The target is the hemerythrin HHE cation binding domain protein from Sulfolobaceae.

Target sequence: MRISLLSLHFSLFNKRFFSNPNINENMDLIELLKFEHGIFRIRFYFLEKVDNSLQELETLHDFIVNVHAKMEDLYVFKDIPEAKPYSNDHKLIEKYGDTIIKEKRKDWVPRYMKIVLDHNLNEEKYVFPKVKERKGLVLDIIEQYGFENYQKITGIDIRNF

Starting binder: DRKKILKEIKKVLKIIKFLRELIEEFENDESLTESEKEEKIKQVNEPIDSAKFILKLLERRLQ

Co-folded model of the target and the binder:
Amino acid sequence: MRISLLSLHFSLFNKRFFSNPNINENMDLIELLKFEHGIFRIRFYFLEKVDNSLQELETLHDFIVNVHAKMEDLYVFKDIPEAKPYSNDHKLIEKYGDTIIKEKRKDWVPRYMKIVLDHNLNEEKYVFPKVKERKGLVLDIIEQYGFENYQKITGIDIRNF
Amino acid sequence: DRKKILKEIKKVLKIIKFLRELIEEFENDESLTESEKEEKIKQVNEPIDSAKFILKLLERRLQ
């Protein structure tokens, strides 16, 4: 219901945001993705220490798959043929996390976190350095998801960057 | 807005402070072997480095 309406609006606005040169931002797309990797490292460290760890995982997993990984697939990996294995990792991460959440396999959470964090480190080492600097897009991309929703996950209003 | 940026810097600094206090607790924990201390401290340093990166991004706007 609510997700369907947001998906429709997100799709319709995507091309318009890319053509809006009036948004002034200093953050590069790769800096944003590294920021998100940092948020995952911080929140994963605390994940097993909270009583509602499966709920915390579900929240982070949804963001990882539907926001973070989609940004990488759409705006980073598309122009880098060598990135195909990393897009395949996104499918593995999605399937593994979905299984943990569906079957409530709390005991699988440490492996999920290791898979995500190793994947993220490898992107930082082997993929991100190949990406040309892209400024002027970050605020438009995140506005489509919603700055308040983004802030709930990351703890930061990225308009302050 | 400088005030909002400073508020977020304060939040990140609180996270770093908490994590550094955990390192001190591990260093002083007599129930841990030196190998166990090294591993726990390594695990805490990863989110500390991430928080420092975030701090640099925020501080860039104040200059």
């Amino acid at each position: 219901m609510r997700i369907s309406l947001l998906s429709l609006h997100f799709s319709l606005f995507n091309k318009r945001f890319f053509s809006n040169p009036n948004i002034n931002e200093n953050m590069d797309l790769i800096e944003l993705l590294k920021f998100e990797h940092g948020i995952f490292r911080i929140r994963f460290y605390f994940l097993e220490k909270v009583d509602n760890s499966l709920q915390e995982l579900e929240t982070l997993h949804d963001f990882i798959v539907n926001v973070h990984a989609k940004m990488e697939d759409l705006y980073v990996f598309k122009d880098i043929p060598e990135a195909k294995p990393y897009s395949n990792d996104h499918k593995l991460i999605e399937k593994y996390g979905d299984t943990i959440i569906k079957e409530k396999r709390k005991d699988w959470v440490p492996r999920y976190m290791k898979i995500v964090l190793d994947h993220n480190l490898n992107e930082e080492k082997y993929v991100f350095p190949k990406v040309k600097e892209r400024k002027g897009l970050v605020l438009d991309i995140i506005e489509q998801y919603g700055f308040e929703n983004y802030q709930k996950i990351t703890g930061i209003d990225i308009r302050n960057f | 807005d400088r005030k909002k940026i400073l508020k977020e810097i304060k939040k990140v600094l609180k996270i770093i402070k908490f994590l550094r206090e955990l390192i001190e607790e591990f260093e002083n924990d007599e129930s841990l072997t030196e190998s166990e201390k090294e591993e726990k401290i390594k695990q805490v340093n990863e989110p500390i480095d991430s928080a420092k990166f975030i701090l640099k991004l925020l501080e860039r706007r104040l200059q």

All structures and effects described here are computed rather than measured.

The first variant is Ile5Val/Leu19Phe/Glu46Gly. In the starting binder, Ile5 contacts target Asn160, Leu19 lies against target Tyr45 and Phe46, and Glu46 has no stable partner. When these substitutions are introduced, predicted binding improves, and the variant becomes the template. Val5 keeps its contact, Gly46 grazes target Arg41, and Phe19 adds target Ile42 to the two aromatic partners. The larger ring may cover this hydrophobic patch better, although its contribution is not isolated.

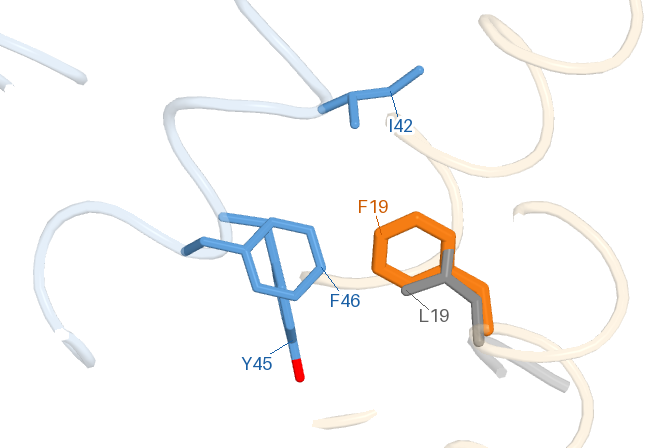
Leu19Phe near target Ile42, Tyr45 and Phe46, with the old side chain gray, the new one orange and target residues blue. Here and below, any dashes link polar atoms that lie close in one sampled model; some don't hold up in repeat predictions, and the text doesn't count them.

Gln43Ile/Arg60Lys alters a marginal contact with target Tyr45 and a salt bridge to target Glu31. The change seems to hurt predicted binding badly. No reliable binding mode emerges, so the cause is unclear, although the shorter lysine may bridge to Glu31 less readily.

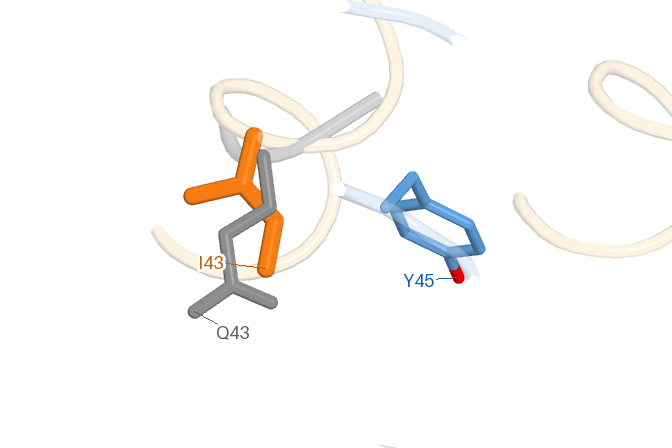
Gln43Ile overlaid on the template's pose, near target Tyr45.

Glu8Asn/Ser50Asp/Phe53Lys replaces three interface residues. Glu8 contacts target Ile156 and hydrogen-bonds to Asn160 and the Asp157 backbone, Ser50 sits against target Gly38 and Ile42, and Phe53 against target Lys34 and Phe35. The variant is predicted to be far less able to bind. In a shifted pose, Asn8 retains only the Asp157 hydrogen bond, Asp50 approaches target Glu124, and Lys53 approaches target Lys34. Both like-charge pairings are probably unfavorable.

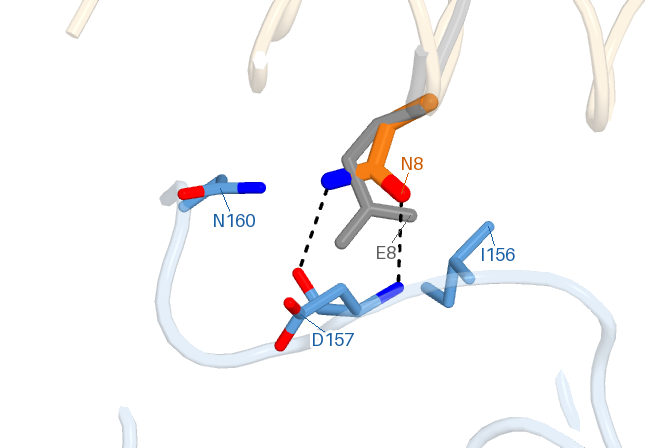
Glu8Asn near target Ile156, Asp157 and Asn160, with the template overlaid on the new pose.

Glu8Asp/Gly46Arg/Arg61Phe affects the Glu8 hydrogen bonds, the glycine beside target Arg41, and the contacts of Arg61 with target Asn160 and Phe161. Incorporating it is expected to reduce affinity sharply. The complex cannot be modelled with confidence. Repulsion between Arg46 and target Arg41 is one possible cause.

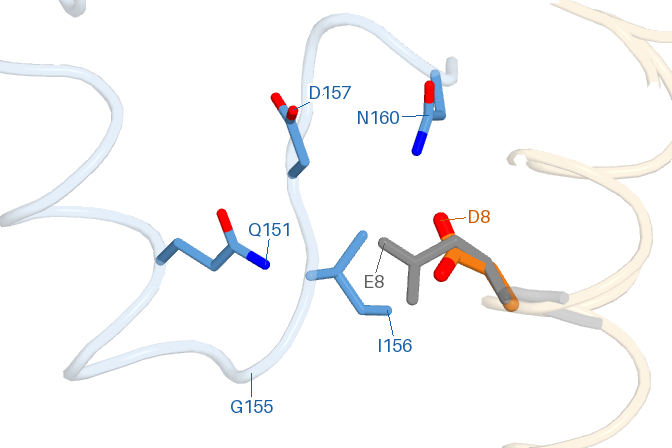
Glu8Asp overlaid on the template's pose, near target Gly155, Ile156, Asp157 and Asn160.

In Phe26Ala/Leu58His/Arg61His, the first residue replaced grazes target Tyr45, while the other two contact target Phe161. With these substitutions, predicted binding declines steeply. The pose shifts, Ala26 has no stable partner, and His58 only brushes target Ile156. His61 keeps Phe161 and hydrogen-bonds to the Asn160 backbone, but binder Glu8 loses its bond to Asp157. Histidine may be too polar to replace leucine beside Phe161.

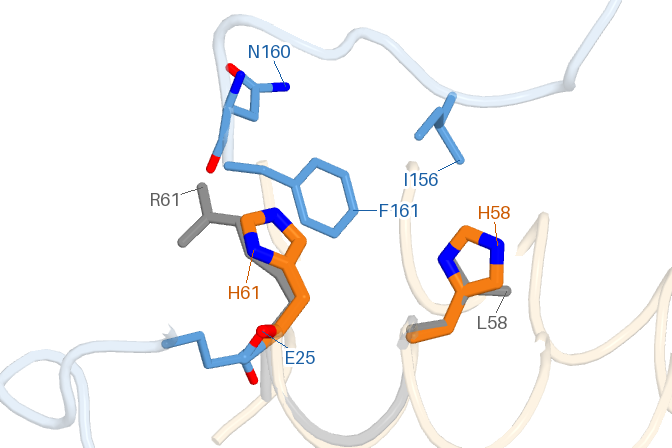
Leu58His and Arg61His near target Ile156, Asn160 and Phe161, with the template overlaid on the new pose.

Glu8Leu/Leu22Ile/Leu57Trp changes the hydrogen-bonding Glu8, the Leu22 contact with target Tyr45, and the Leu57 contacts with target Glu31 and Phe161. The combination seems highly damaging to predicted binding, and its placement is uncertain. Leucine cannot form side-chain hydrogen bonds, and tryptophan may be too bulky at position 57.

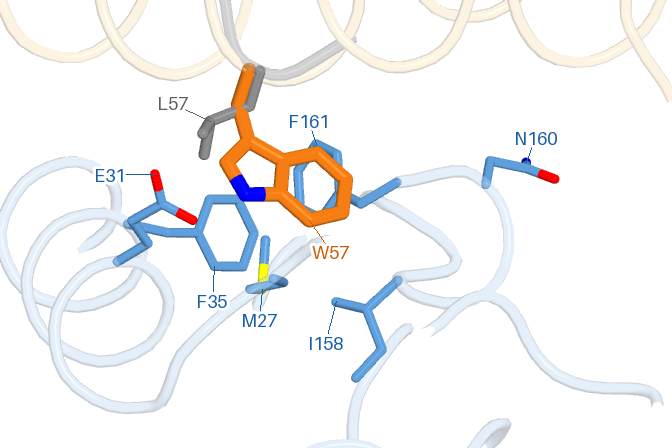
Leu57Trp overlaid on the template's pose, near target Met27, Glu31, Phe35 and Phe161.

Glu8Ser/Ser50Asp/Phe53Tyr revisits the residues facing target Asp157, Gly38 and Phe35, respectively. The modelled binder is left much less able to bind, with no dependable pose. Serine may be too short to reach the partners of Glu8, and aspartate brings charge to a largely nonpolar contact.

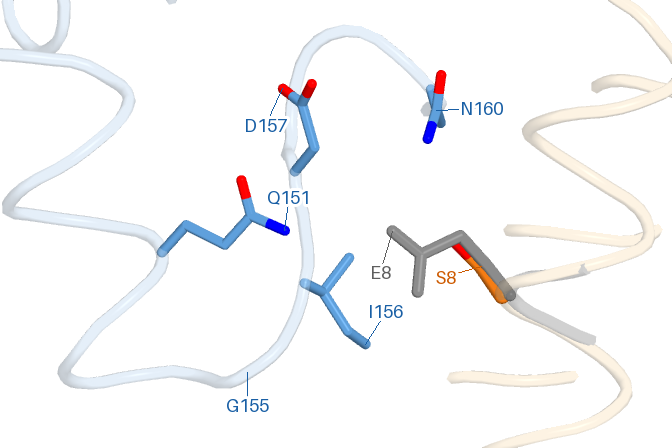
Glu8Ser overlaid on the template's pose, near target Ile156, Asp157 and Asn160.

Gln43Ile/Ile54Gln/Leu57Phe involves the light Gln43 contact with target Tyr45, Ile54 against target Phe35 and Phe161, and Leu57 against target Glu31 and Phe161. Incorporating it is predicted to lower affinity greatly. No trustworthy arrangement is found. Gln54 would place a polar amide between aromatic rings, and Phe57 may crowd the same region.

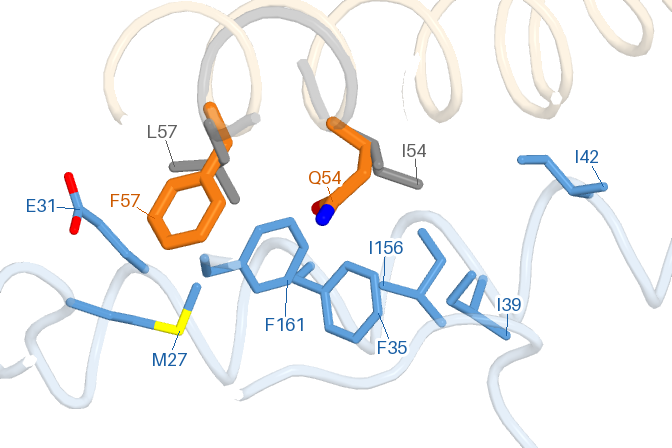
Ile54Gln and Leu57Phe overlaid on the template's pose, near target Met27, Phe35 and Phe161.

Ser50Asn/Ile54Val enlarges the residue against target Gly38 and Ile42 and trims the one against target Phe35 and Phe161. When the pair is introduced, predicted binding falls markedly, and the pose is unresolved. Asparagine may fit poorly against the target helix, or valine may leave a gap beside the rings.

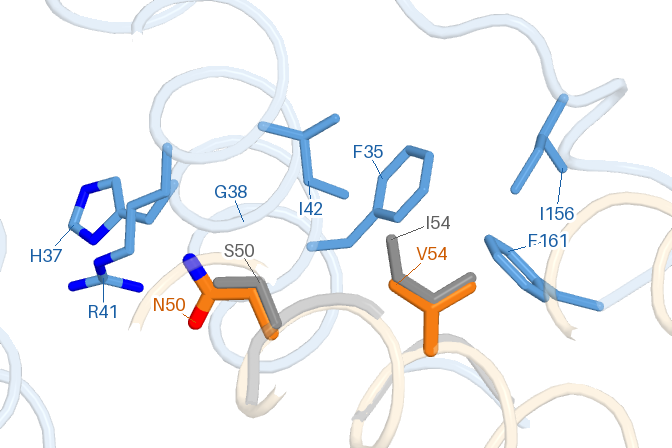
Ser50Asn and Ile54Val overlaid on the template's pose, near target Phe35, Gly38, Ile42 and Phe161.

Ser50Asp/Leu58Ala alters the contacts with target Gly38 and Ile42 and with target Phe161. The change seems to hurt severely in the model. The binder adopts a different pose, in which Asp50 hydrogen-bonds to target Tyr96, contacts Trp108 and forms a salt bridge with Arg111, while Ala58 has no stable partner. The relocation suggests that the original site no longer suits the binder.

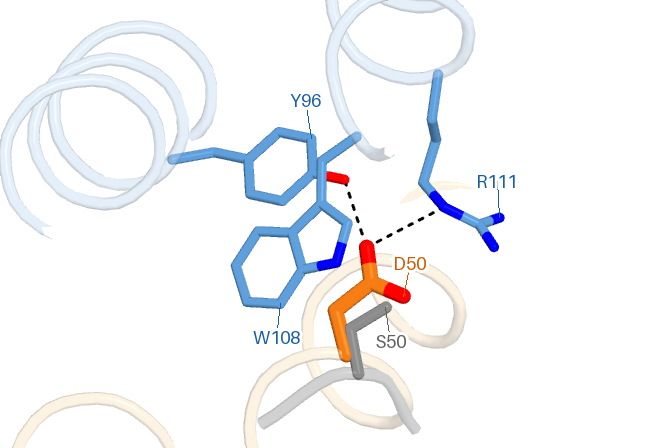
Ser50Asp near target Tyr96, Trp108 and Arg111, with the template overlaid on the new pose.

Glu8Tyr/Lys11Phe/Ala51Val replaces Glu8, the Lys11 that hydrogen-bonds to the target Gly155 backbone, and an alanine that brushes target Ile42. The variant is predicted to bind far less well and cannot be placed reliably. Two aromatic rings probably serve the polar groups of this target loop poorly.

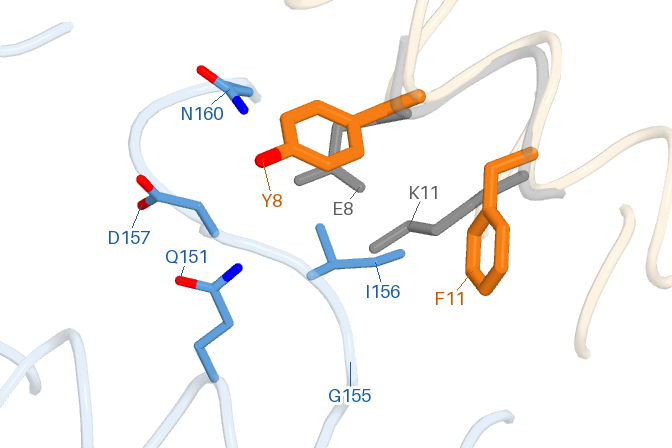
Glu8Tyr and Lys11Phe overlaid on the template's pose, near target Gly155, Asp157 and Asn160.

Glu8Gln/Pro47Leu neutralizes the partner of target Asp157 and Asn160 and replaces a proline resting on target Ile42. Incorporating it is expected to cut affinity substantially. In a shifted pose, Leu47 contacts target Arg41, Ile42 and Tyr45, but Gln8 merely skims Gly155 and Ile156, and binder Lys11 loses its hydrogen bond. The added packing apparently does not offset the weaker hold on the loop.

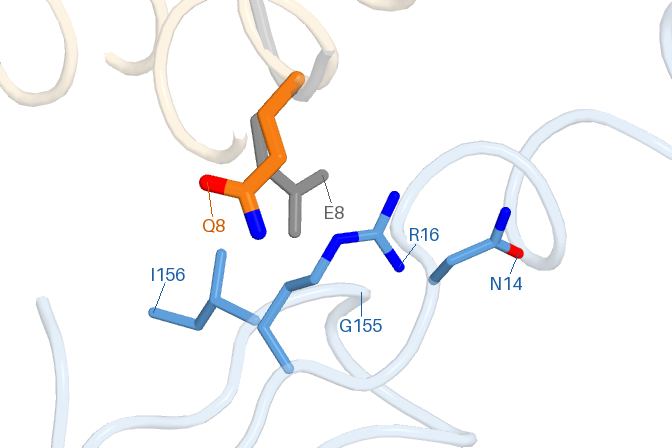
Glu8Gln near target Gly155 and Ile156, with the template overlaid on the new pose.

Glu8Asp/Leu57Val shortens both the partner of target Asp157 and Asn160 and the residue against target Glu31 and Phe161. When it is introduced into the template, predicted binding improves, and this variant becomes the new template. The pose shifts, with Asp8 keeping both hydrogen bonds and Val57 contacting target Asn26 and Phe161. Binder Ile15 gains target Phe35 and Ile39, and the Lys4 backbone bonds to Asn160, although the Lys11 bond is lost. The shorter side chains may let the helices settle more favorably. Glu8Asp also appeared alongside Gly46Arg/Arg61Phe, so its effect seems to depend on the accompanying substitutions.

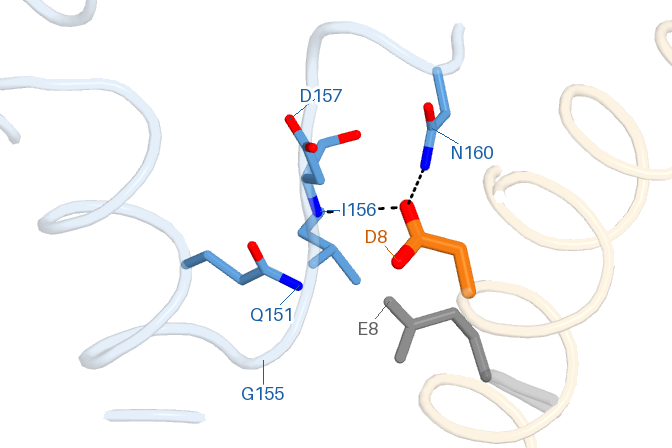
Glu8Asp near target Gly155, Ile156, Asp157 and Asn160.

Ser50Asp/Phe53Tyr is made on this template, where Ser50 hydrogen-bonds to the side chain and backbone of target Glu31 and contacts Lys34 and Phe35. Phe53 lies against target Met27, Asp28 and Glu31. The change seems to hurt predicted binding. Tyr53 keeps its contacts and adds a hydrogen bond to the Asp28 backbone, whereas Asp50 loses the serine's bonds and sits near target Glu31 and Glu124. Charge repulsion is the likelier cause.

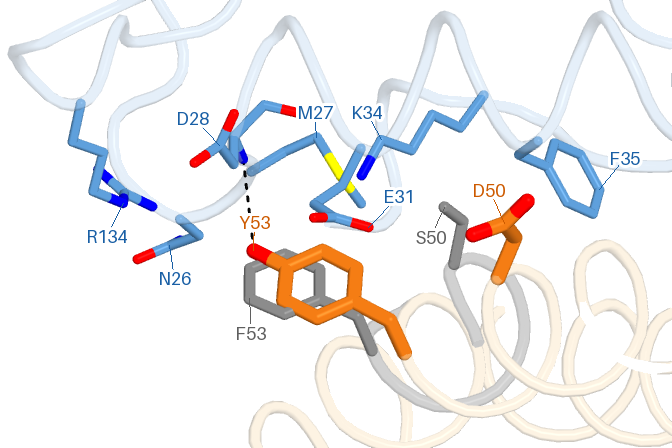
Ser50Asp and Phe53Tyr near target Met27, Asp28, Glu31 and Lys34.

Glu30Asp/Ser50Asp/Val57Leu changes a loop residue without stable contacts, the serine bonded to target Glu31, and the valine against target Asn26 and Phe161. The binder is predicted to be less able to bind. Asp30 stays unengaged, and in a shifted pose Leu57 returns to Glu31 and Phe161 while Asp50 forms a salt bridge with target Arg41. That bridge apparently fails to compensate for the lost serine bonds and the separation of binder Ile15 from target Phe35 and Ile39.

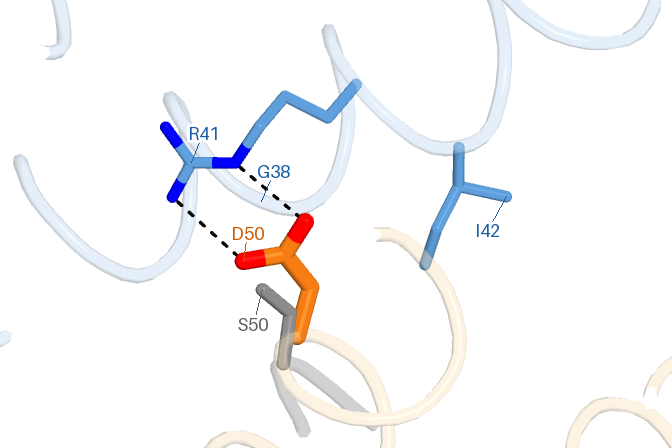
Ser50Asp near target Gly38, Arg41 and Ile42, with the template overlaid on the new pose.

Val5Ala/Phe26Pro/Arg60Lys alters light contacts with target Asn160 and Asn26, at positions 5 and 60, and the packing of Phe26 against target Arg41 and Tyr45. Incorporating it is expected to reduce affinity. Ala5 still grazes Asn160, but neither Pro26 nor Lys60 has a stable partner. Loss of the ring is a plausible cause, and proline may also disturb the helix.

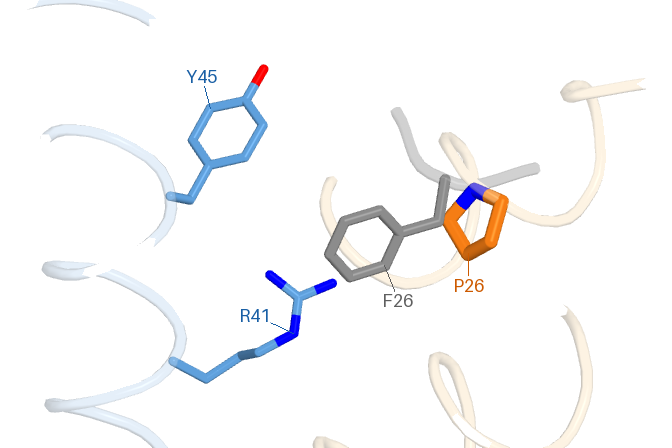
Phe26Pro near target Arg41 and Tyr45.

The best design carries Ile5Val/Glu8Asp/Leu19Phe/Glu46Gly/Leu57Val and has a confidently predicted interface: DRKKVLKDIKKVLKIIKFFRELIEEFENDESLTESEKEEKIKQVNGPIDSAKFILKVLERRLQ

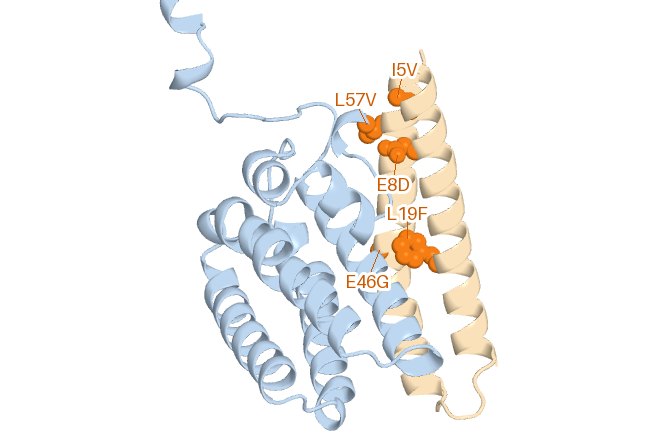
The final complex, with the target pale blue, the binder pale orange and side chains that differ from the start as orange spheres.

The predictions favor hydrophobic coverage of the target helix running from Phe35 to Tyr45, supplied by binder Ile15, Phe19, Leu22 and Phe26. A second nonpolar group, binder Phe53, Ile54, Val57 and Leu58, covers target Met27, Phe35 and Phe161, with Arg61 bonding to the backbone of Asn160 and Phe161. Position 8 is best served by a carboxylate that hydrogen-bonds to target Asn160 and the Asp157 backbone, and position 50 by a small, neutral serine able to bond to target Glu31.

The predictions disfavor variants with aspartate or asparagine at position 50, uncharged residues at 8, polar or smaller residues at 54 and 58, and aromatic bulk at 57. Because every variant combines substitutions, these preferences are inferred from patterns and not from single changes.